# A minibinder against holo-[acyl-carrier-protein] synthase

The target, from a Clostridiaceae bacterium: MKENSESSFRFPIIRCGTDLVDINRIHDAVKRLGDPFLNRVFTPQEQRDCFREGGLTHPAAASLAARFAAKEAVAKALGTGFGHQGVAWTEIEIKRAADGSPHIHLSGHALQVFDALNGLSAVISLSHERHMALAFCLLTCSPAEPEPQDVKA

The starting binder: QGDYSKILDHLRELLEVIKGLKDKEASKEAIRQVFEQIAEDAKGFDPEFRRQVESIFNEAERELN

Backbone model:
Amino acid sequence: MKENSESSFRFPIIRCGTDLVDINRIHDAVKRLGDPFLNRVFTPQEQRDCFREGGLTHPAAASLAARFAAKEAVAKALGTGFGHQGVAWTEIEIKRAADGSPHIHLSGHALQVFDALNGLSAVISLSHERHMALAFCLLTCSPAEPEPQDVKA
Amino acid sequence: QGDYSKILDHLRELLEVIKGLKDKEASKEAIRQVFEQIAEDAKGFDPEFRRQVESIFNEAERELN
């Protein structure tokens, strides 16, 4: 590549987030709390995507746990928490592209934070095995414009 | 040990992505942050998994130095 990074010295700013979730914890939360938990954390589309085969099976719980971990990972990358002083869980939505790959859709306050960070992209990866789910978020942000130095001088 | 081999392999793949970033100081900081996040979560899992996670991150840090 004759165009090297030196001609583009403004590297993108990278922010990362990760999360590990015990799938049993999510399963138990759904069993104990039901719709109040599901509706607080997951969008209707996410619930349809996870409950494709009907009830709360292990694959359903694993899919929910992976999305829970993904939302946690995205929030960590954004540098926020959840709740009234952070973002809402449903403002970070995991969608499936036509090829089945997961993508992030941000709305509301989560989108406002992403934009304030000069966000260019947010990508995720998900996996699960046995009773553990892992999610990772890589947030790419453009460098901030140098502040007017004449103001600081 | 091999109970979470797929998860551990995925973690290695994620670290390879981070190690491939052009800004090597950002890579070092990102690996440190990811380790802190994972190590805290790993407390809910067995000690062998925790040791395997630590080993993966120690290796990744050595490869950046």
């Amino acid at each position: 590549m004759k165009e090297n990074s030196e001609s583009s010295f403004r590297f993108p700013i990278i922010r990362c987030g990760t999360d590990l979730v015990d799938i049993n914890r999510i399963h138990d939360a759904v069993k104990r709390l039901g719709d109040p938990f599901l509706n607080r954390v997951f969008t209707p589309q996410e619930q349809r995507d996870c409950f494709r085969e009907g009830g709360l099976t292990h694959p359903a719980a694993a899919s929910l746990a992976a999305r829970f971990a993904a939302k946690e990972a995205v929030a960590k990358a954004l540098g926020t928490g959840f709740g009234h002083q952070g973002v809402a869980w449903t403002e970070i939505e995991i969608k499936r592209a036509a090829d089945g790959s997961p993508h992030i859709h941000l709305s509301g306050h989560a989108l406002q934070v992403f934009d304030a960070l000069n966000g260019l992209s947010a990508v995720i990866s998900l996996s699960h095995e046995r009773h553990m789910a892992l999610a990772f978020c890589l947030l790419t942000c453009s460098p901030a414009e140098p502040e007017p130095q004449d103001v600081k001088a | 040990q091999g109970d979470y081999s797929k998860i551990l392999d995925h973690l290695r793949e994620l670290l390879e992505v981070i190690k491939g970033l052009k800004d090597k100081e950002a890579s070092k900081e990102a690996i440190r942050q990811v380790f802190e996040q994972i190590a805290e979560d790993a407390k809910g899992f067995d000690p062998e998994f925790r040791r395997q996670v630590e080993s993966i991150f120690n290796e990744a840090e050595r490869e950046l130095n």

The site lay mainly on the target's strands, from Ile14 to Asp22 and from Ser125 to Phe136, with Lys76 on a nearby helix. The three-helix binder met it chiefly through helices 1 and 2. All structures and binding outcomes here came from computational prediction, not from experiment. Each variant was built on and compared with the template, the best design up to that point.

## Helices 1 and 2 against the strands

The first variant had lysine in place of Asp41, in helix 2, and its predicted affinity was higher. The aspartate had formed a salt bridge with the target's Lys76 and a hydrogen bond to its Leu20 backbone, but sat near the like-charged Asp19. Lysine gave up those bonds, paired with Asp19 and still lay against Leu20. Turning that repulsion into attraction probably outweighed the losses. This variant became the template.

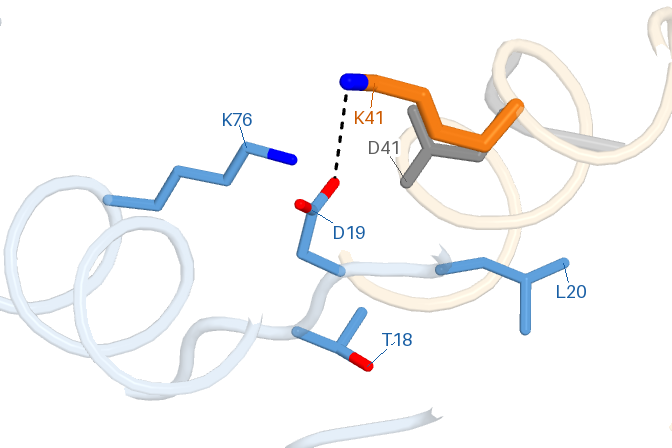
Lysine (orange) in place of Asp41 (gray), with the target's Asp19, Leu20 and Lys76 in blue. Throughout, dashed lines are the polar contacts of just the one model drawn; the description keeps to bonds found in a majority of the models.

Glutamine in place of His10, with leucine in place of Gln33, lowered predicted affinity. In helix 1, glutamine kept histidine's hydrogen bonds to the target's Ser125 and Ser127, but its packing shifted from Ser125–Ser127 toward Phe136. Position 33, in helix 2, only grazed the target's Cys16 in either form. Neither replacement was tested alone.

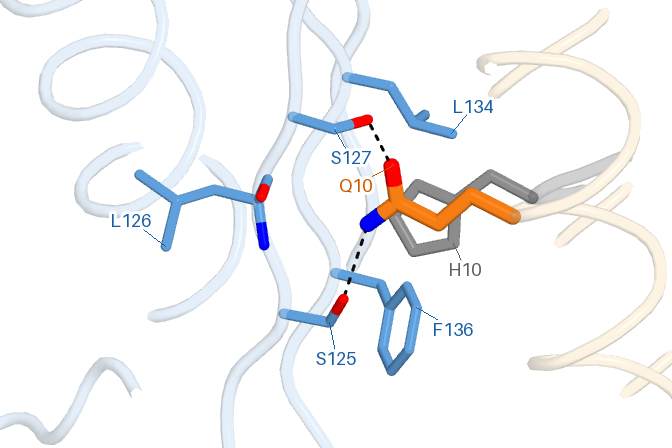
Glutamine in place of His10, beside the target's Ser125, Ser127 and Phe136.

With alanine in place of Val17 and phenylalanine in place of Lys41, predicted affinity was far lower. No reliable binding arrangement emerged. Val17, in helix 1, had scarcely reached the target's Leu138, whereas Lys41 had supplied the salt bridge to Asp19, making it the likelier source of the loss.

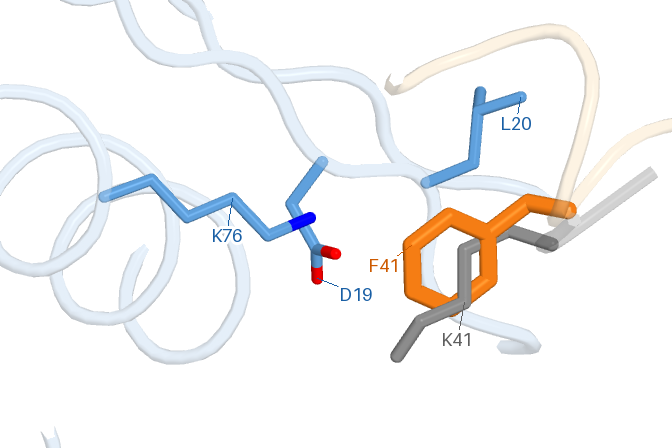
Phenylalanine in place of Lys41, with the target's Asp19, Leu20 and Lys76.

## Around the target's Leu20 and Phe136

Valine in place of Phe49, in helix 3, gave lower predicted affinity. The ring had rested on the target's Leu20 and Met132, while valine only brushed Met132. This hydrophobic patch apparently needed a side chain with more reach.

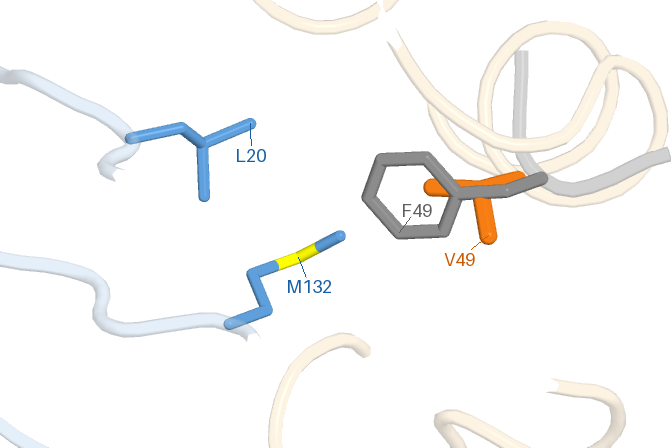
Valine in place of Phe49, opposite the target's Leu20 and Met132.

Phenylalanine in place of Lys41, this time alone, left predicted affinity far lower, again without a dependable pose. This replacement was thus sufficient to account for the earlier double variant. A bulky, uncharged ring cannot pair with the target's Asp19.

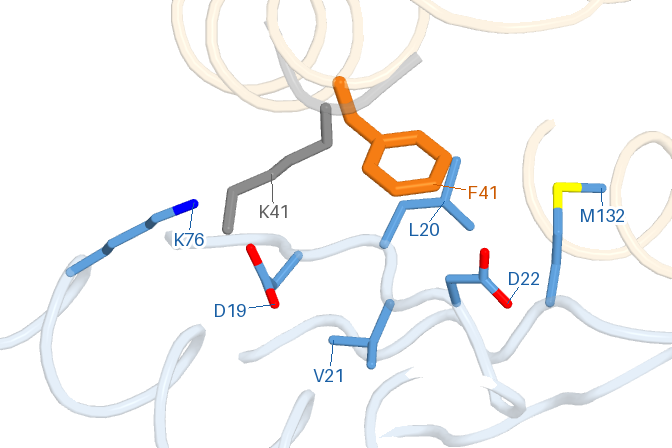
Phenylalanine in place of Lys41, near the target's Asp19, Asp22 and Lys76.

Predicted affinity was about the same with isoleucine in place of Val34, in helix 2. Valine had touched the target's Thr18, and isoleucine also reached Cys16 and Phe136. Broader contact did not by itself bring a gain, and valine stayed.

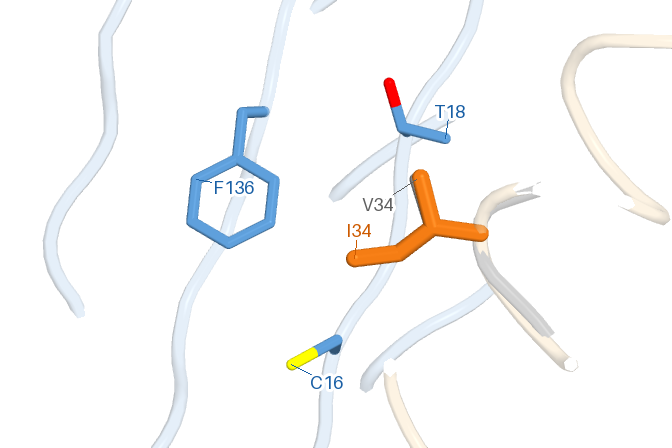
Isoleucine in place of Val34, with the target's Cys16, Thr18 and Phe136.

Asparagine in place of Gln1, together with tyrosine in place of Phe45, lowered predicted affinity. The terminal residue went from no stable contact to a faint one with the target's Arg130. Phe45, in the loop after helix 2, had covered the target's Leu20, Asp22 and Met132, but tyrosine kept only Met132. Its hydroxyl may have displaced the ring, although the two replacements were not separated.

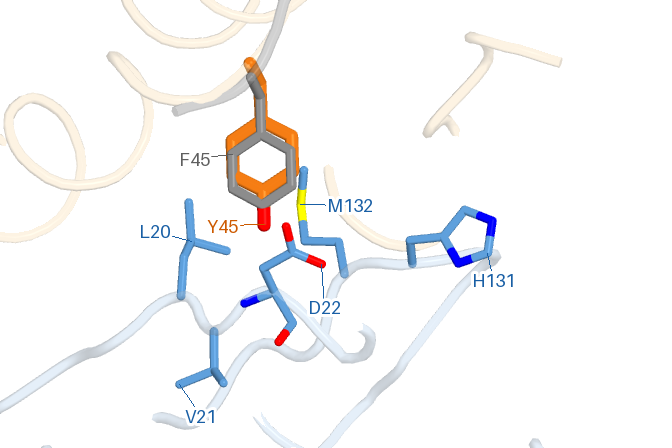
Tyrosine in place of Phe45, near the target's Leu20, Asp22 and Met132.

Threonine in place of Leu14, in helix 1, raised predicted affinity. Both side chains lay against the target's Phe136, so the contacts did not explain the gain. The binder's Tyr4 lost its packing on the target's Glu129, but that had also happened in less favorable variants. The template now carried Thr14 and Lys41.

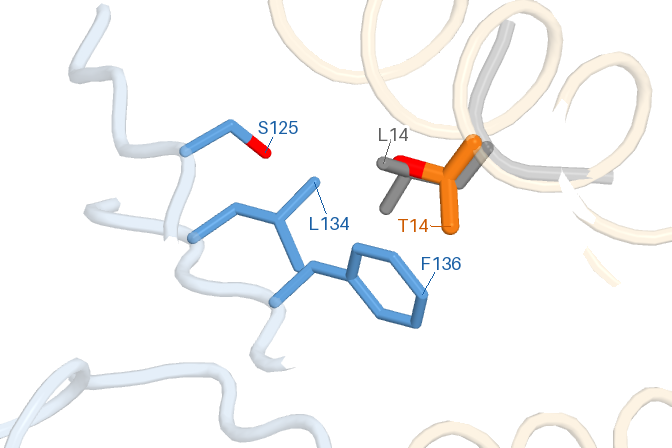
Threonine in place of Leu14, beside the target's Phe136.

## The center and margins of the interface

Alanine in place of Ser55 left predicted affinity essentially unchanged. Neither residue at this helix 3 position made lasting contact with the target, and the serine was retained.

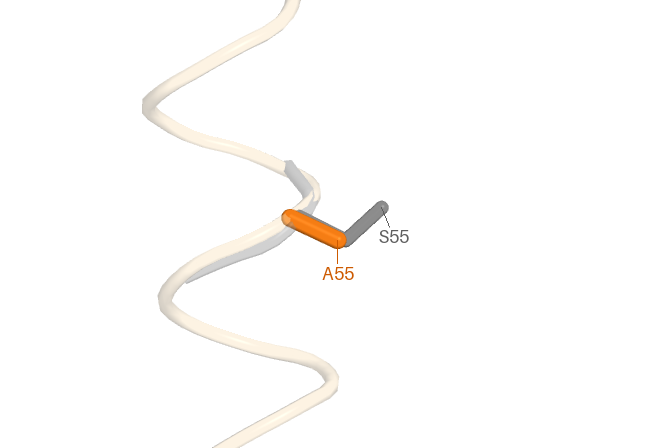
Alanine in place of Ser55, with no target residue close enough to draw.

A variant with leucine in place of both Ile38 and Lys41 had far lower predicted affinity. Position 38, in helix 2, still touched the target's Thr18. Leu41 lay against the target's Asp19 and Leu20 but could form no salt bridge, and the binder's Val34 and Gln37 lost contacts too. Placing an uncharged side chain against a carboxylate was the more plausible cause.

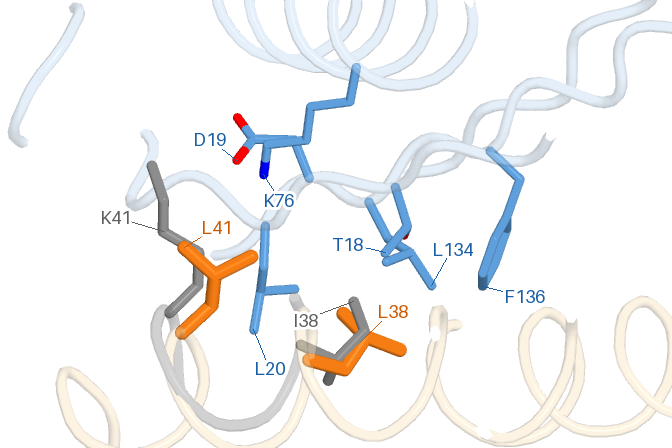
Leucines in place of Ile38 and Lys41, with the target's Thr18, Asp19 and Leu20.

Tryptophan in place of Ile7, in helix 1, made predicted affinity far lower. The complex could not be modelled with confidence. Isoleucine had nestled among the target's His128, Glu129, Met132 and Leu134, with a backbone hydrogen bond to Glu129. The indole was probably too large for that space.

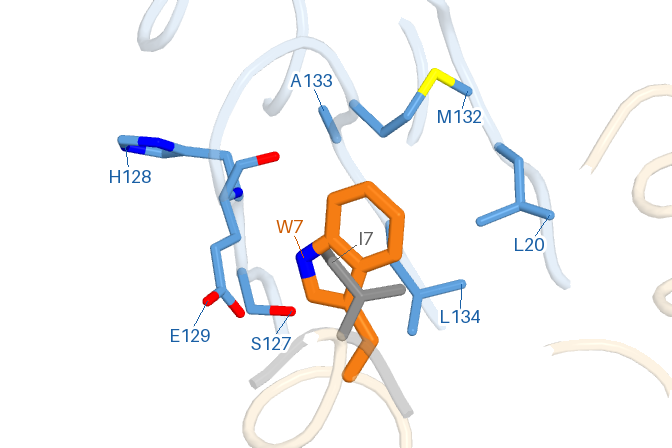
Tryptophan in place of Ile7, among the target's His128, Glu129, Met132 and Leu134.

Methionine in place of Lys41, combined with leucine in place of Phe45, gave far lower predicted affinity and no trustworthy pose. Methionine resembles lysine in shape but has no charge to offer the target's Asp19, while leucine removed the ring covering its Leu20 and Met132. Either could have contributed.

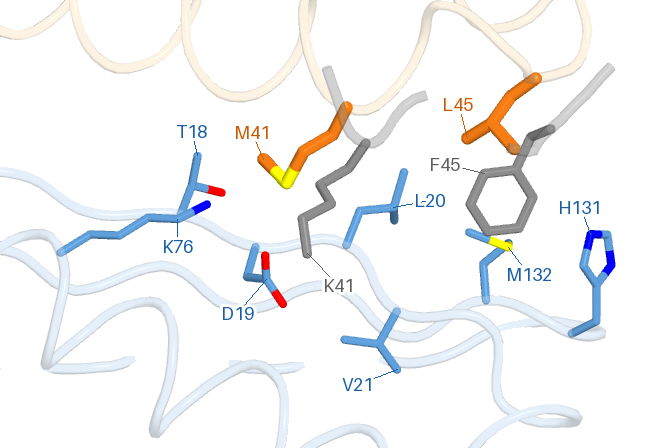
Methionine in place of Lys41 and leucine in place of Phe45, with the target's Asp19, Leu20 and Met132.

With tryptophan in place of Lys22, in the loop after helix 1, predicted affinity hardly moved. Lysine had touched the target's Phe11. Tryptophan also reached Pro12 and Ile14 and hydrogen-bonded to the Pro12 backbone, but the binder's Asp23 lost its contact with Phe11, perhaps offsetting the additions. Lys22 stayed.

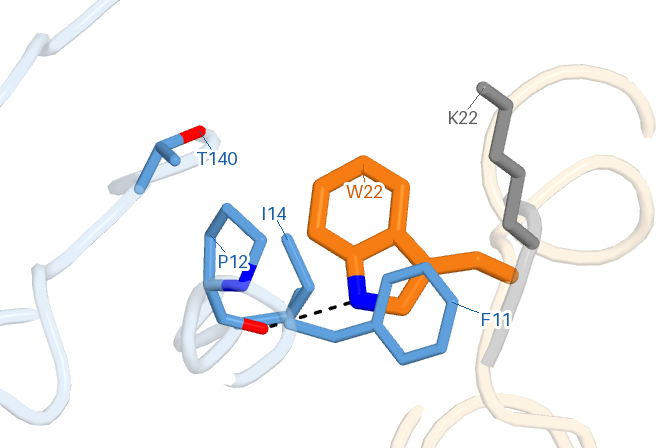
Tryptophan in place of Lys22, beside the target's Phe11, Pro12 and Ile14.

For tyrosine in place of Lys41, predicted affinity was far lower. As with phenylalanine, no convincing pose was found, which suggested that a hydroxyl on the ring could not stand in for the charge facing the target's Asp19.

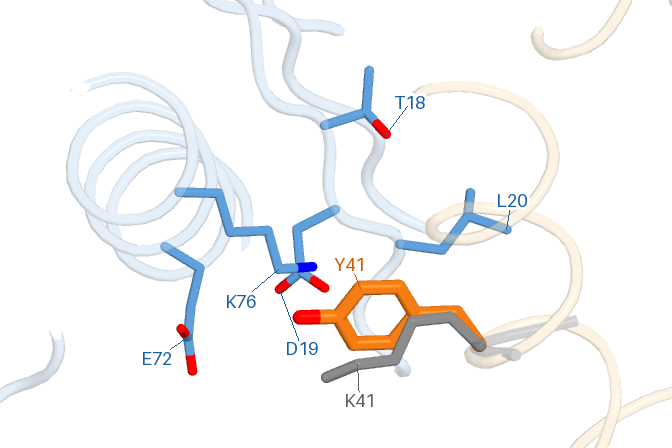
Tyrosine in place of Lys41, overlaid on the template's pose near the target's Asp19, Glu72 and Lys76.

## Along the strand from Ser125 to Glu129 and across the sheet

Phenylalanine in place of Ser5, at the start of helix 1, made little difference to predicted affinity. Both residues bonded to the target's Glu129 through the backbone, an interaction that needs no particular side chain. The serine was kept.

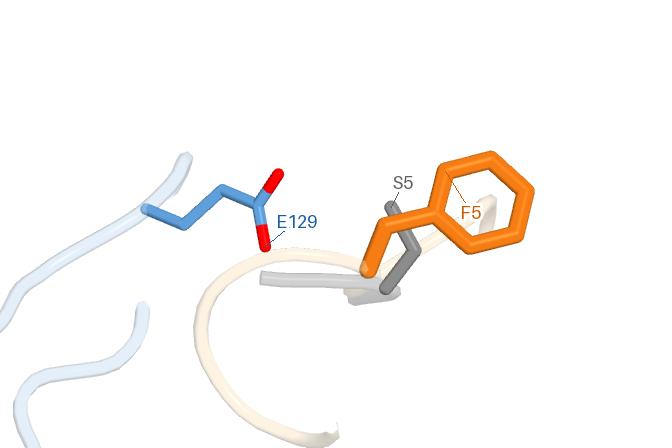
Phenylalanine in place of Ser5, next to the target's Glu129.

Leucine in place of both Val34 and Ile38 gave higher predicted affinity. Each original residue had packed only on the target's Thr18. Leu34 extended to Cys16, Gly17 and Phe136, and Leu38 to Leu20 and Leu134. The binder's His10 and Leu11 also met Phe136, although its Ile18 lost that contact and its Gln37 lost a hydrogen bond to Thr18. Fuller hydrophobic coverage of the sheet probably helped, but neither leucine could be credited alone. Both entered the template. Their success also pointed to Leu41 as the weakness of the earlier variant containing Leu38.

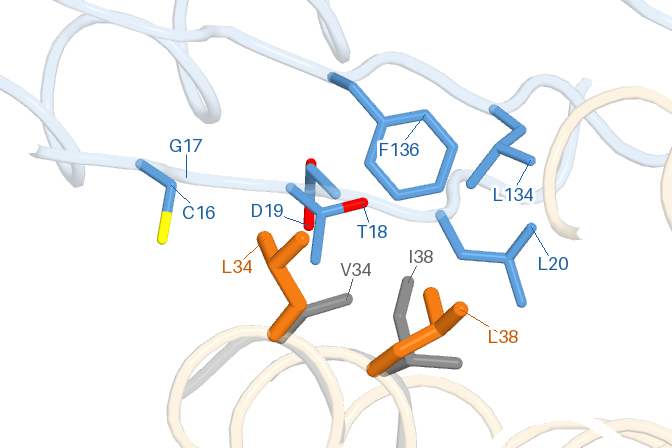
Leucines in place of Val34 and Ile38, over the target's Cys16, Thr18, Leu20, Leu134 and Phe136.

Predicted affinity stayed about level with threonine in place of His10. Threonine kept the hydrogen bond to the target's Ser127 and packed on Ser127, Leu134 and Phe136, but no longer reached Ser125 or Leu126. Those contacts therefore seemed dispensable, leaving the earlier loss with Gln10 and Leu33 without a clear explanation. His10 was retained.

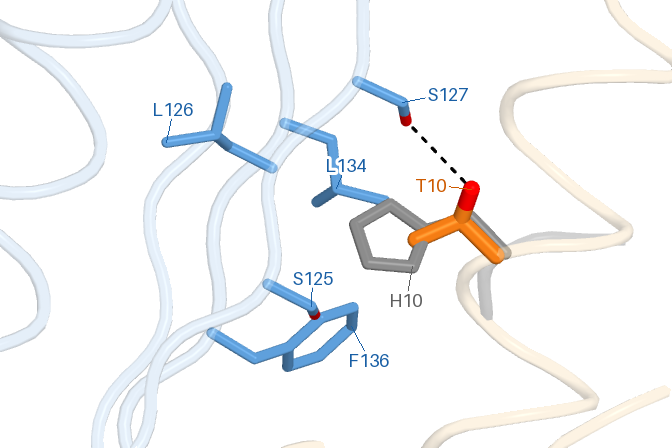
Threonine in place of His10, with the target's Ser125, Ser127, Leu134 and Phe136.

## The assembled interface

The best design carried Thr14, Leu34, Leu38 and Lys41. Its predicted affinity was far higher than that of the starting binder, and its interface was modelled with confidence.

Its sequence: QGDYSKILDHLRETLEVIKGLKDKEASKEAIRQLFEQLAEKAKGFDPEFRRQVESIFNEAERELN

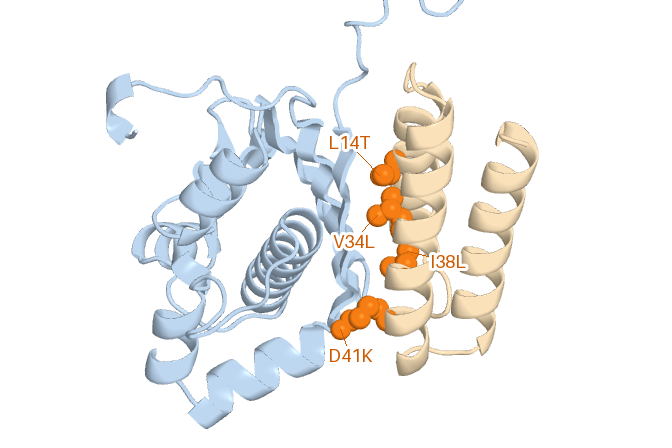
The final complex, with the target in pale blue, the binder in pale orange and the replaced side chains as orange spheres.

Against this target, the predictions favored lysine at binder position 41, paired with the target's Asp19 despite the nearby Arg25. Aspartate was less favorable there, and every variant with an uncharged residue fared far worse. They also favored leucines together at binder positions 34 and 38, spanning the sheet, and phenylalanines at 45 and 49, covering the target's Leu20 and Met132.

Along helix 1, they favored isoleucine at position 7, histidine or threonine at 10 to hydrogen-bond with the target's Ser127, and threonine over leucine at 14. Replacements at binder positions 5, 22 and 55 made little difference. The changes to avoid, by these predictions, were removing the positive charge at 41, crowding position 7 and shrinking the side chain at 49.